# Substitutions in an antibody Fv against a mannose-1-phosphate guanyltransferase C-terminal domain protein

The target was a mannose-1-phosphate guanyltransferase C-terminal domain-containing protein from Ecdysozoa, possibly a single domain of it. Its binding site lay across loops that mixed charged and nonpolar side chains.

Target sequence: MCDEFDVIFRNPWLFQIDPTAKIGPNVSVGAKARIAAGVRVRESIVLAEAIINEHACVLHSVIGWRSVVGAWARVEGTPVSPNPNIPFAKLDNKPLFNIDGRLNPSLTILGSDVHVPAETVILNSIVLPYKELTASYKNQIIL

Starting Fv: VH: QVQLVQSGAEVKKPGASVKVSCKAFGYKFDYRRVHWVRQAPGQGLEWVGWISLYVDRTNYAQKFQGRVTMTRDTSISTAYMELSRLRSDDTAVYYCARLKDGPTPGFIWGQGTMVTVSS VL: DIQMTQSPSSVSASVGDRVTIACRASESILLGLNWYQQRPGKAPQLLIYAAKNLESGVPSRFSGSGSGTDFTLTINSLQPEDFATYYCQQGAGSSRTFGGGTKLEIK

This is the structural model for those sequences.
Amino acid sequence: MCDEFDVIFRNPWLFQIDPTAKIGPNVSVGAKARIAAGVRVRESIVLAEAIINEHACVLHSVIGWRSVVGAWARVEGTPVSPNPNIPFAKLDNKPLFNIDGRLNPSLTILGSDVHVPAETVILNSIVLPYKELTASYKNQIIL
Amino acid sequence: QVQLVQSGAEVKKPGASVKVSCKAFGYKFDYRRVHWVRQAPGQGLEWVGWISLYVDRTNYAQKFQGRVTMTRDTSISTAYMELSRLRSDDTAVYYCARLKDGPTPGFIWGQGTMVTVSS
Amino acid sequence: DIQMTQSPSSVSASVGDRVTIACRASESILLGLNWYQQRPGKAPQLLIYAAKNLESGVPSRFSGSGSGTDFTLTINSLQPEDFATYYCQQGAGSSRTFGGGTKLEIK
């Protein structure tokens, strides 16, 4: 699928997507989301009213409603290849945490109203709603 | 070094308004939410709300809805909290605060602004 | 707003004692609870975040436990510097509500 197909899945309210942003493949962008210059979004869901600031990179992630990704930030999950031939009832139940208590690699998920500061990296982490992040995180649940 | 410096003490009559300022030093002002917390004399901490500087959004404690307004002026790195229709039980020290940099959610606090409401 | 209820409101104890302070949220906050210490005339200091994790520099005699709605701060073997007021604070919802505080006084 080309990038233009993924953008067509938008609410008719004006998306503020800078022409230099590269969006797709496999991206859903919610209503009134703003995507600034030089942003790259792939394999991700950007929910309504989220703001992705210039040169940020969003890969394999869910960006919650009204969340803000700072300039030059990276919000990145681990790729998970879908297999439509596996019945839902036979999917493996993987533990959420490994033996040392860290989150196993997975999609990165930002809850609603989360703020990712500029120039930080959020990798394989789950951020609960309303959190203002103050550092980079890897394989953690941020409460 | 990050620092928050607040405006000076104020004495107000019931029914008036007060506007407390919080000037930020040592960081990019639009980088962090500014929280406001008050503490009445001999009492506990009470969260008033925060202002997000990225999207000019605010979030107020239910108790203060309709009486508090938080604003900012990024050109002078200053946040404001205005509380209207003051009552004697609004007498308190009002603190601004922001989260520290780093992996834990501790705050950096302003020095506090005493607001006294008396007739 | 999520309401936070602390108990007791004050505790008298001696150096060396073990003290337990409880905090209850009006709805589940998962592990989104912090504990603060405030000495007279000073700003509050973070002790414990995410219910159980000690902030850097906090002595191991402090510990936190609980999840959901019921949380506990425990101080083992009280020291003279531990006599202060303690607050729980939730950060799970849209607000950042504090508990009413627990004043720990020397007996």
């Amino acid at each position: 699928m080309c990038d233009e197909f993924d953008v067509i899945f938008r609410n008719p309210w004006l998306f503020q997507i800078d022409p230099t942003a590269k969006i797709g493949p496999n991206v859903s962008v919610g209503a009134k989301a703003r995507i600034a210059a030089g942003v790259r979004v792939r394999e991700s869901i950007v929910l309504a009213e989220a703001i992705i600031n210039e040169h940020a990179c969003v890969l394999h992630s869910v960006i919650g409603w009204r969340s803000v990704v700072g300039a030059w930030a990276r919000v990145e999950g681990t790729p998970v290849s879908p297999n439509p031939n596996i019945p839902f009832a036979k999917l493996d139940n993987k533990p959420l945490f490994n033996i040392d208590g860290r989150l196993n690699p997975s999609l990165t998920i930002l809850g609603s109203d989360v703020h990712v500061p500029a120039e930080t990296v959020i990798l394989n982490s789950i951020v609960l709603p309303y959190k203002e992040l103050t550092a980079s995180y890897k394989n953690q649940i941020i409460l | 070094q990050v620092q928050l410096v607040q405006s000076g003490a104020e004495v107000k009559k019931p029914g008036a308004s007060v506007k407390v300022s919080c000037k930020a030093f040592g960081y990019k002002f639009d980088y962090r939410r500014v929280h406001w917390v008050r503490q009445a004399p001999g009492q506990g901490l009470e969260w008033v709300g925060w202002i997000s500087l990225y999207v000019d959004r605010t979030n107020y404690a239910q108790k203060f809805q309709g009486r508090v307004t938080m604003t900012r002026d990024t050109s002078i790195s200053t946040a404001y909290m205005e509380l209207s229709r003051l009552r004697s039980d609004d007498t308190a020290v009002y603190y601004c605060a922001r989260l520290k940099d780093g992996p834990t959610p501790g705050f950096i606090w302003g020095q506090g602004t005493m607001v006294t409401v008396s007739s | 707003d999520i309401q936070m209820t602390q108990s007791p409101s004050s505790v008298s104890a001696s150096v060396g004692d073990r003290v337990t302070i409880a905090c209850r949220a009006s709805e589940s906050i998962l592990l989104g609870l912090n504990w603060y210490q405030q000495r007279p005339g000073k700003a509050p200091q973070l002790l414990i975040y995410a219910a159980k994790n000690l902030e850097s520099g906090v002595p191991s005699r402090f510990s936190g436990s609980g999840s959901g709605t019921d949380f506990t701060l425990t101080i083992n073997s009280l020291q003279p510097e531990d006599f202060a007021t303690y607050y729980c604070q939730q950060g799970a919802g849209s607000s950042r509500t504090f508990g009413g505080g627990t004043k720990l006084e020397i007996k």

HC and LC mark the binder's heavy and light chains, and numbering is sequential along each chain. All structures and binding changes were computed predictions, not measurements.

In the starting model, HC Y31, Y54 and V55 lay against a target patch formed by I51, V68, H115 and P117, while HC R57 hydrogen-bonded to the target backbone at E49 and R66. HC R32, R33, L99 and G102 gathered around target E132 and T134. LC L31, G91, S94 and R96 met target Y130, K131 and L143. This design was the first baseline, the best design so far on which each mutant was built.

## 1. HC G102D

The HC G102D mutant was predicted to bind about as tightly as the baseline. Aspartate kept a backbone hydrogen bond to target T134 but lost glycine's bond to that residue's main chain. HC H35 gained a bond to target E132, while HC R33 lost its bond to target Y130. These changes may have offset each other, and glycine stayed.

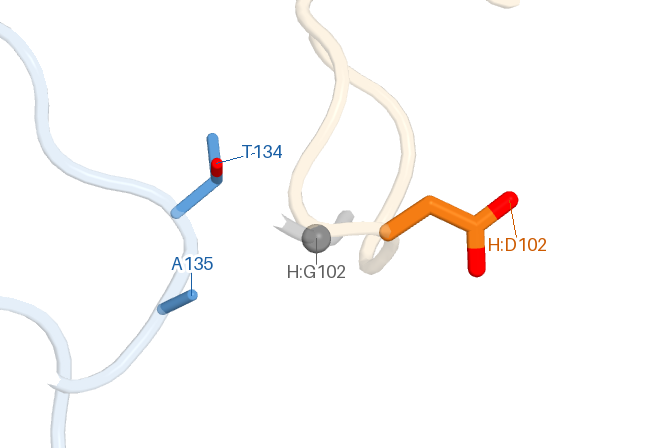
HC G102D beside target T134 and A135, with the old side chain gray, the new one orange and target residues blue. In every panel, a dashed line is a polar contact in that particular model; the text goes by what most predictions agree on, which may be fewer bonds.

## 2. HC R33K + HC Y54F + LC L30W + LC G32A

HC R33K + HC Y54F + LC L30W + LC G32A yielded a much looser predicted binder and was dropped. HC R33 had bonded to the target backbone at D113 and Y130, whereas the LC positions had contributed little contact. No reliable pose emerged. Lysine may have failed to replace arginine's branched hydrogen-bond donor, but no substitution could be blamed individually.

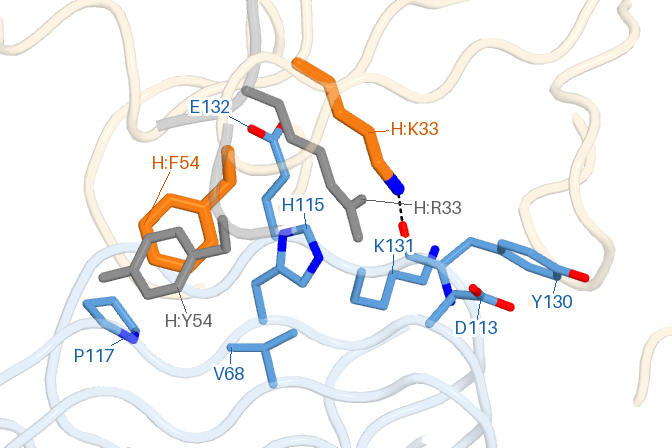
HC R33K + HC Y54F with target V68, D113, H115, Y130 and E132.

## 3. HC L99G

The HC L99G mutant was modelled as a far weaker binder than the baseline. Leucine had rested against target E132 and T134, and without it the Fv could not be placed with confidence. Glycine probably left a cavity or loosened CDR-H3. Leucine was retained.

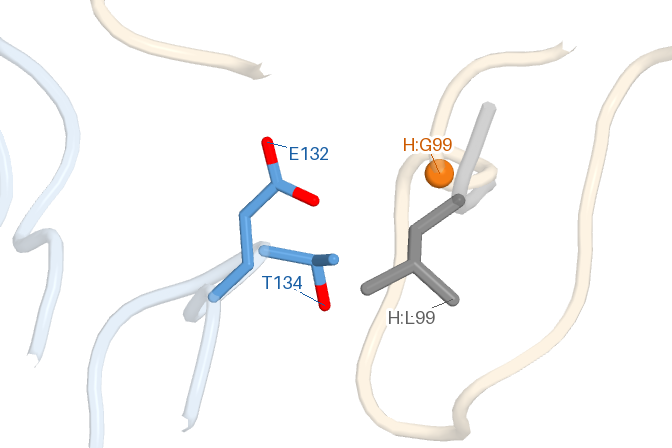
HC L99G with target E132 and T134.

## 4. HC Y31F

The affinity of HC Y31F was estimated to be close to the baseline's. Tyrosine had leaned on target P117, while phenylalanine only grazed target H115 and E132. Neither the hydroxyl nor that proline contact seemed essential, and the baseline stood.

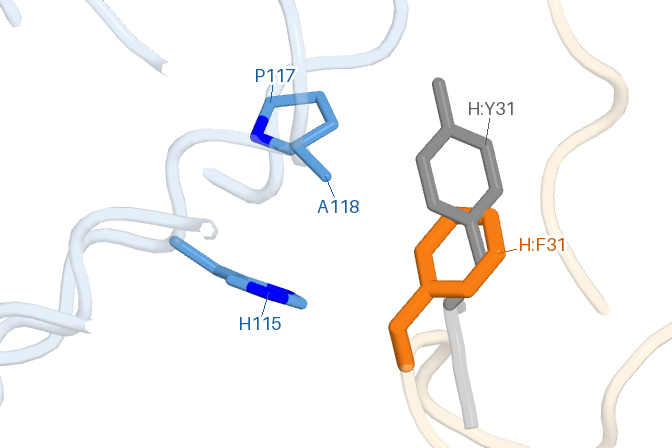
HC Y31F with target H115, P117 and A118.

## 5. HC D101P + HC P103G

The HC D101P + HC P103G mutant was expected to bind about as tightly as the baseline and was not adopted. HC position 101 remained marginal. Glycine, which has the backbone NH that proline lacks, hydrogen-bonded to target T134. Neighbouring HC G102 lost a bond to the same residue, which may have helped cancel the gain.

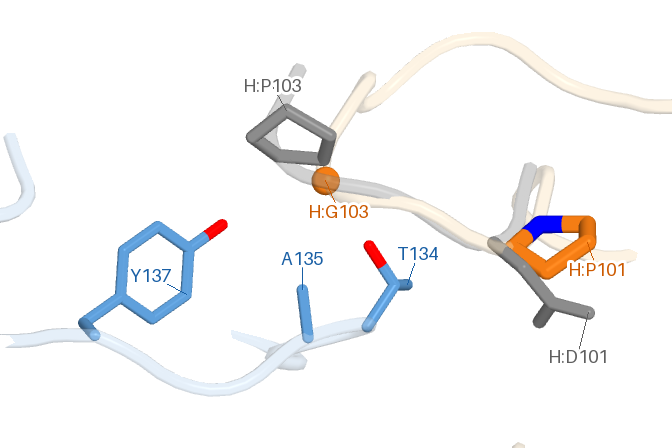
HC D101P + HC P103G with target T134, A135 and Y137.

## 6. HC R33T + LC R96I

HC R33T + LC R96I gave a far looser binder in the prediction, with no dependable pose. Each arginine had hydrogen-bonded to the backbone of target Y130. Threonine is much shorter and isoleucine's side chain cannot donate a hydrogen bond, so lost polar anchoring was a plausible cause. Their effects were not separated, and both arginines stayed.

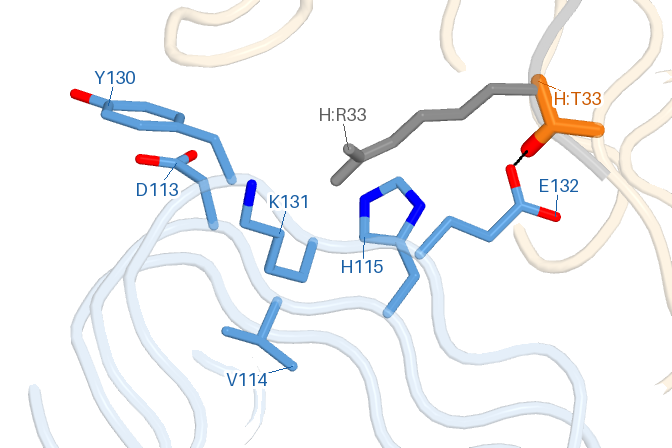
HC R33T with target D113, H115, Y130 and E132.

## 7. HC Y54H + HC L99Y + HC G102I + HC P103W

The HC Y54H + HC L99Y + HC G102I + HC P103W mutant was computed to be a much weaker binder and was discarded. The original CDR-H3 residues had lain along target E132 to Y137, and HC Y54 against target V68 and H115. The larger CDR-H3 side chains may have crowded the site, although the pose was too uncertain to show this.

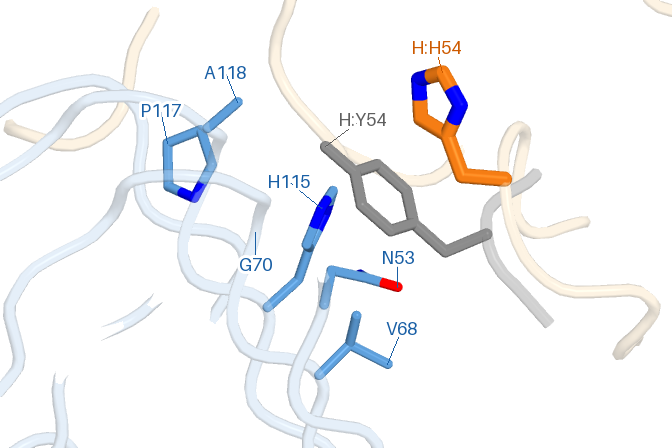
HC Y54H, laid onto the earlier design's pose, with target N53, V68, H115 and P117.

## 8. LC S94R

The affinity of LC S94R was estimated to be higher than the baseline's. Like serine, arginine sat against target Y130, but its long, cationic side chain may have suited the aromatic ring better. Elsewhere, HC R32 gained contact with target E132, HC Y31 left target P117, and HC G102 lost its bond to the main chain of target T134. This mutant became the baseline.

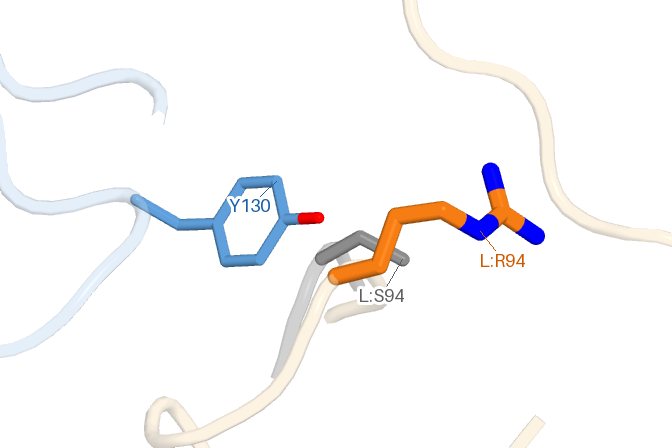
LC S94R with target Y130.

## 9. LC K52S

The LC K52S mutant was predicted to bind about as tightly as the baseline. Neither residue at this CDR-L2 position made consistent contact with the target, which probably explained why removing the charge mattered little. Lysine stayed.

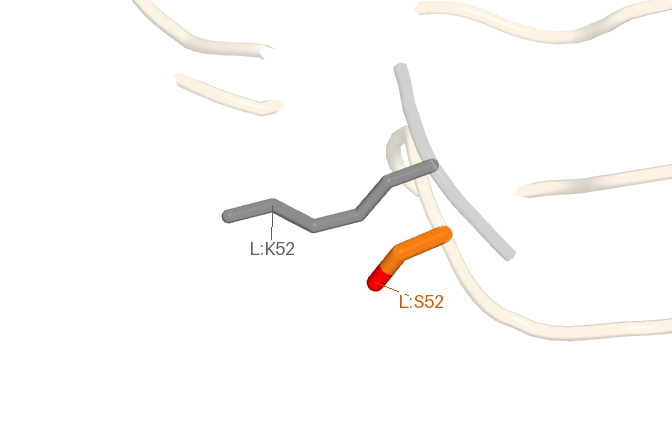
LC K52S, with no target residue close enough to draw.

## 10. HC R57L + LC R94Y

HC R57L + LC R94Y yielded a much looser modelled binder and was set aside. HC R57 had bonded to the target backbone at E49 and R66, and LC R94 had lain against target Y130. The mutant had no trustworthy pose. Leucine's side chain could not supply those bonds, though the LC substitution may also have contributed.

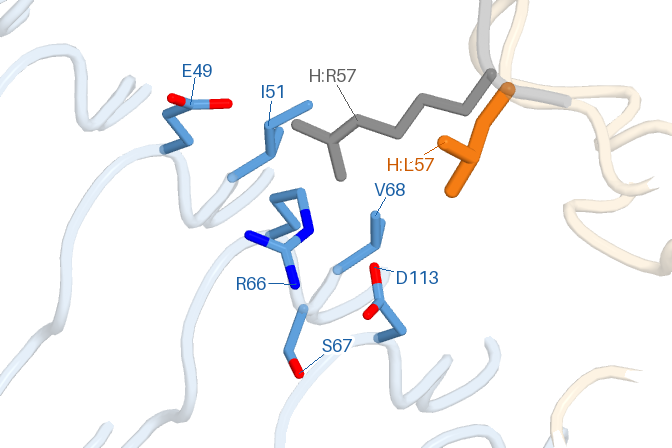
HC R57L with target E49, I51, R66 and V68.

## 11. HC R32Y + LC G91D

The HC R32Y + LC G91D mutant was a stronger predicted binder than the baseline. LC D91 kept the backbone hydrogen bond to target K131 and added a salt bridge with it. HC Y32 gave up arginine's contacts with target E132 and T134. Meanwhile HC K28 paired with target E119, and HC R33 lost hydrogen bonds but gained contact with target H115. Charge pairing at target K131 was a plausible contributor, though it was not isolated. Both substitutions were carried forward.

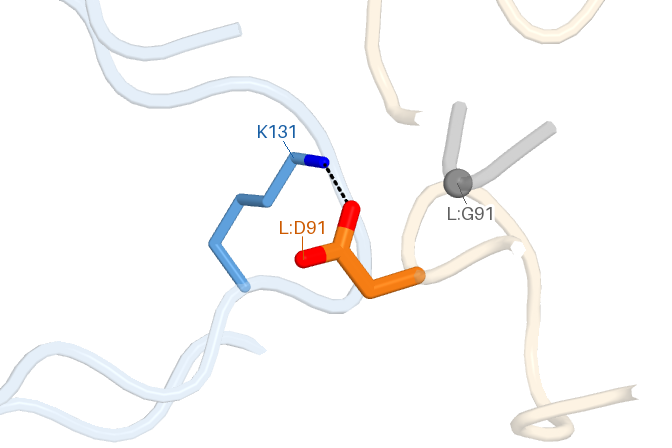
LC G91D with target K131.

## 12. HC R57S + HC K100Q + LC L31I + LC A92I

The affinity of HC R57S + HC K100Q + LC L31I + LC A92I was estimated to be far below the baseline's. Serine lost arginine's bonds to the target backbone and its packing against target I51 and R66. HC Q100 made a backbone bond to target T134, and the LC isoleucines touched target L143, apparently without compensating. None was kept.

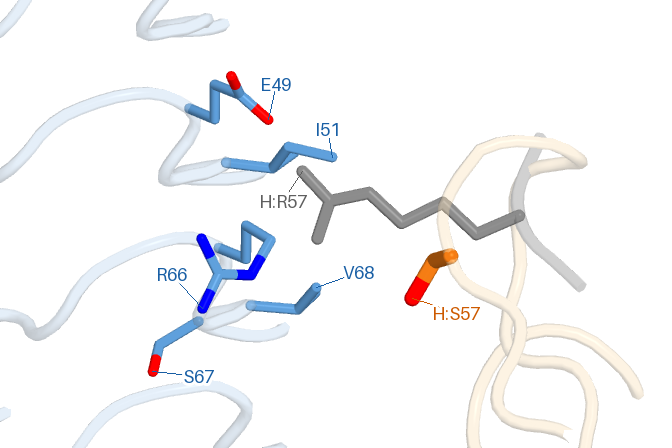
HC R57S with target E49, I51 and R66.

## 13. HC L53M

The HC L53M mutant was expected to bind about as tightly as the baseline, which stood. Neither side chain engaged the target steadily. Adjacent HC Y54 exchanged contacts with target G70, A71 and H115 for a hydrogen bond to target E54, seemingly an even trade.

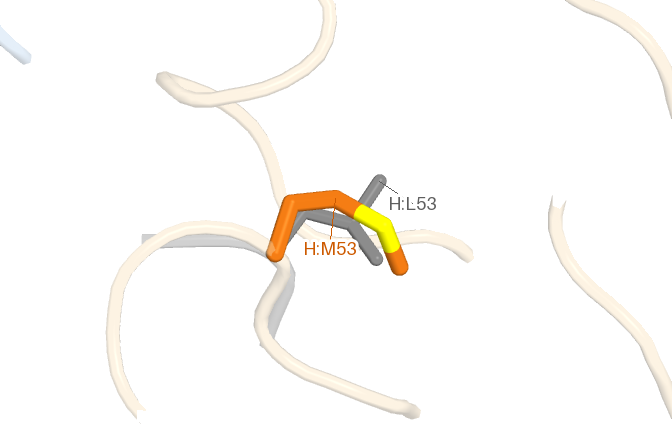
HC L53M, with no target residue near enough to be shown.

## 14. HC V55F + HC R57M + HC P103Y + LC A92M

HC V55F + HC R57M + HC P103Y + LC A92M produced a much looser predicted binder and was dropped. The pose shifted, with HC F55 and M57 leaving target I51 and settling around target V68 and H115. The arginine's bonds to the target backbone disappeared. HC Y103 reached target S136 and Y137, while LC M92 remained peripheral. The new contacts apparently could not replace the original anchoring.

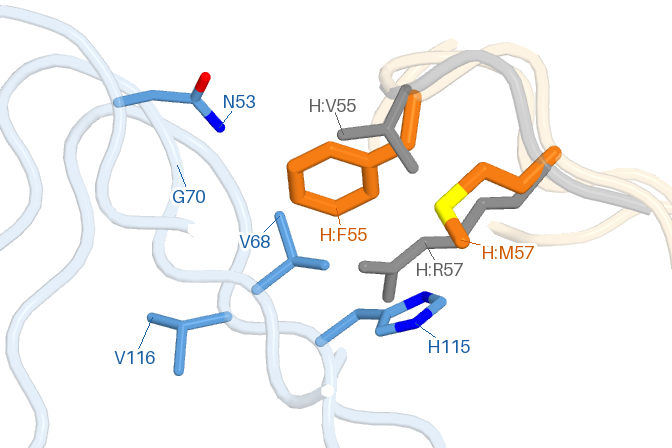
HC V55F + HC R57M, with the old binder laid onto the new pose, beside target V68, G70, H115 and V116.

## 15. HC T104S + LC A92L

The HC T104S + LC A92L mutant was modelled as a weaker binder and was not kept. HC position 104 only brushed target T134 before and after. LC L92 reached target L143, and HC R33 regained hydrogen bonds, but the salt bridges from HC K28 to target E119 and HC R33 to target E132 were lost. Added bulk may have nudged the Fv away from those charge pairs.

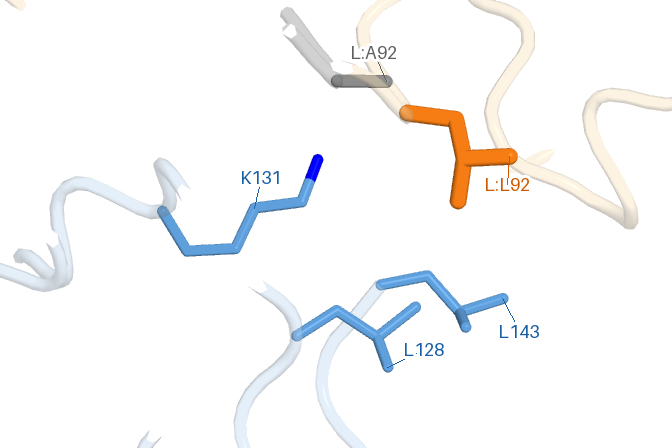
LC A92L with target L128, K131 and L143.

## 16. HC Y54H + HC R57Y + LC G93M + LC R94M

The affinity of HC Y54H + HC R57Y + LC G93M + LC R94M was estimated to be far lower than that of the baseline, which stood. HC Y54 and R57 had bonded to the target backbone, and the LC residues had bordered target Y130. Disturbing both regions may have been too costly, but no reliable pose was available to explain the result.

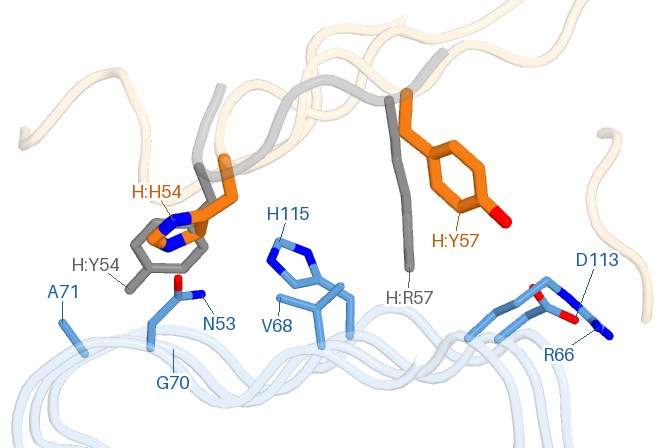
HC Y54H + HC R57Y with target R66, V68, G70, A71 and H115.

## 17. HC Y32R + HC L53M + HC Y54D + HC P103G

The HC Y32R + HC L53M + HC Y54D + HC P103G mutant was predicted to bind more tightly than the baseline. Restored HC R32 lay against target T134 and bonded to its backbone. HC D54 traded tyrosine's bonds to the target backbone at A71 and A118 for a hydrogen bond to target H115, a suitable partner for a carboxylate. HC G103 made backbone bonds to target T134 and Y137, while HC M53 stayed out of contact. These gains may have outweighed the lost salt bridges to target E119 and E132. No substitution could be credited alone, and all were kept.

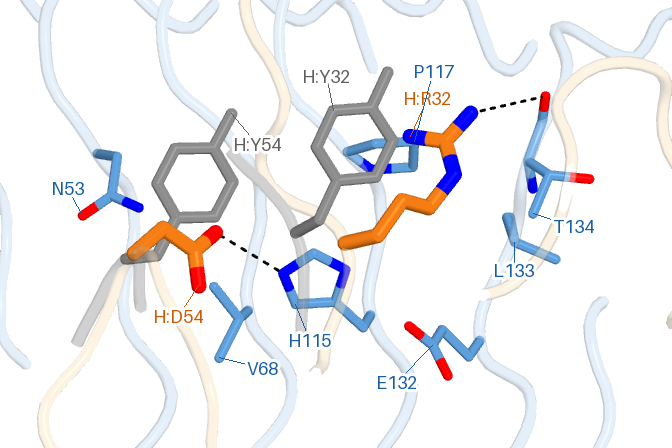
HC Y54D + HC Y32R with target V68, H115, E132 and T134.

## The resulting design

Mutant 17 was the best overall, with a confidently modelled interface and far better predicted binding than the start. It differed from the start by HC L53M + HC Y54D + HC P103G + LC G91D + LC S94R.

Final Fv: VH: QVQLVQSGAEVKKPGASVKVSCKAFGYKFDYRRVHWVRQAPGQGLEWVGWISMDVDRTNYAQKFQGRVTMTRDTSISTAYMELSRLRSDDTAVYYCARLKDGGTPGFIWGQGTMVTVSS VL: DIQMTQSPSSVSASVGDRVTIACRASESILLGLNWYQQRPGKAPQLLIYAAKNLESGVPSRFSGSGSGTDFTLTINSLQPEDFATYYCQQDAGRSRTFGGGTKLEIK

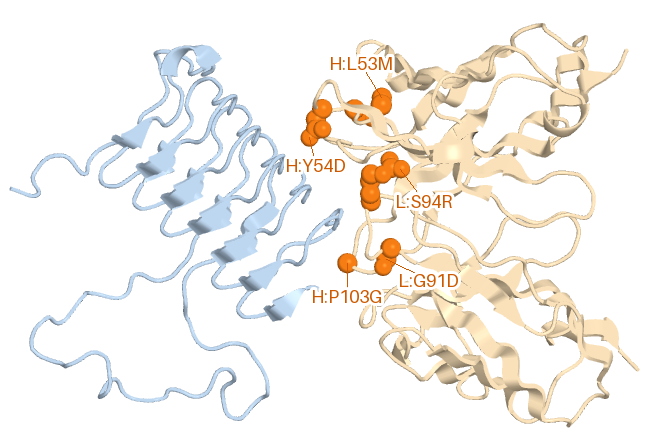
The whole final complex, with the target pale blue, the binder pale orange and side chains that differ from the start as orange spheres.

## What the target wanted from a binder

The predictions favored a close fit along target Y130 to T134. Single substitutions gave the clearest evidence, supporting leucine over glycine at HC 99, against target E132 and T134, and arginine over serine at LC 94, against target Y130. Combined mutants suggested aspartate at LC 91 for target K131, and arginine at HC 32 with glycine at HC 103 for hydrogen bonding around target T134.

On the neighbouring patch, the favored design placed a small nonpolar HC V55 against target I51 and V68, a hydrogen-bond acceptor at HC 54 beside target H115, and the long donor HC R57 on the target backbone at E49 and R66.

The predictions disfavored every mutant that replaced HC R33, HC R57 or LC R96, enlarged LC A92, or put an aromatic residue at HC 103, although these changes always came with others. Overall, they favored keeping those arginines and matching the target's polar groups over adding hydrophobic bulk.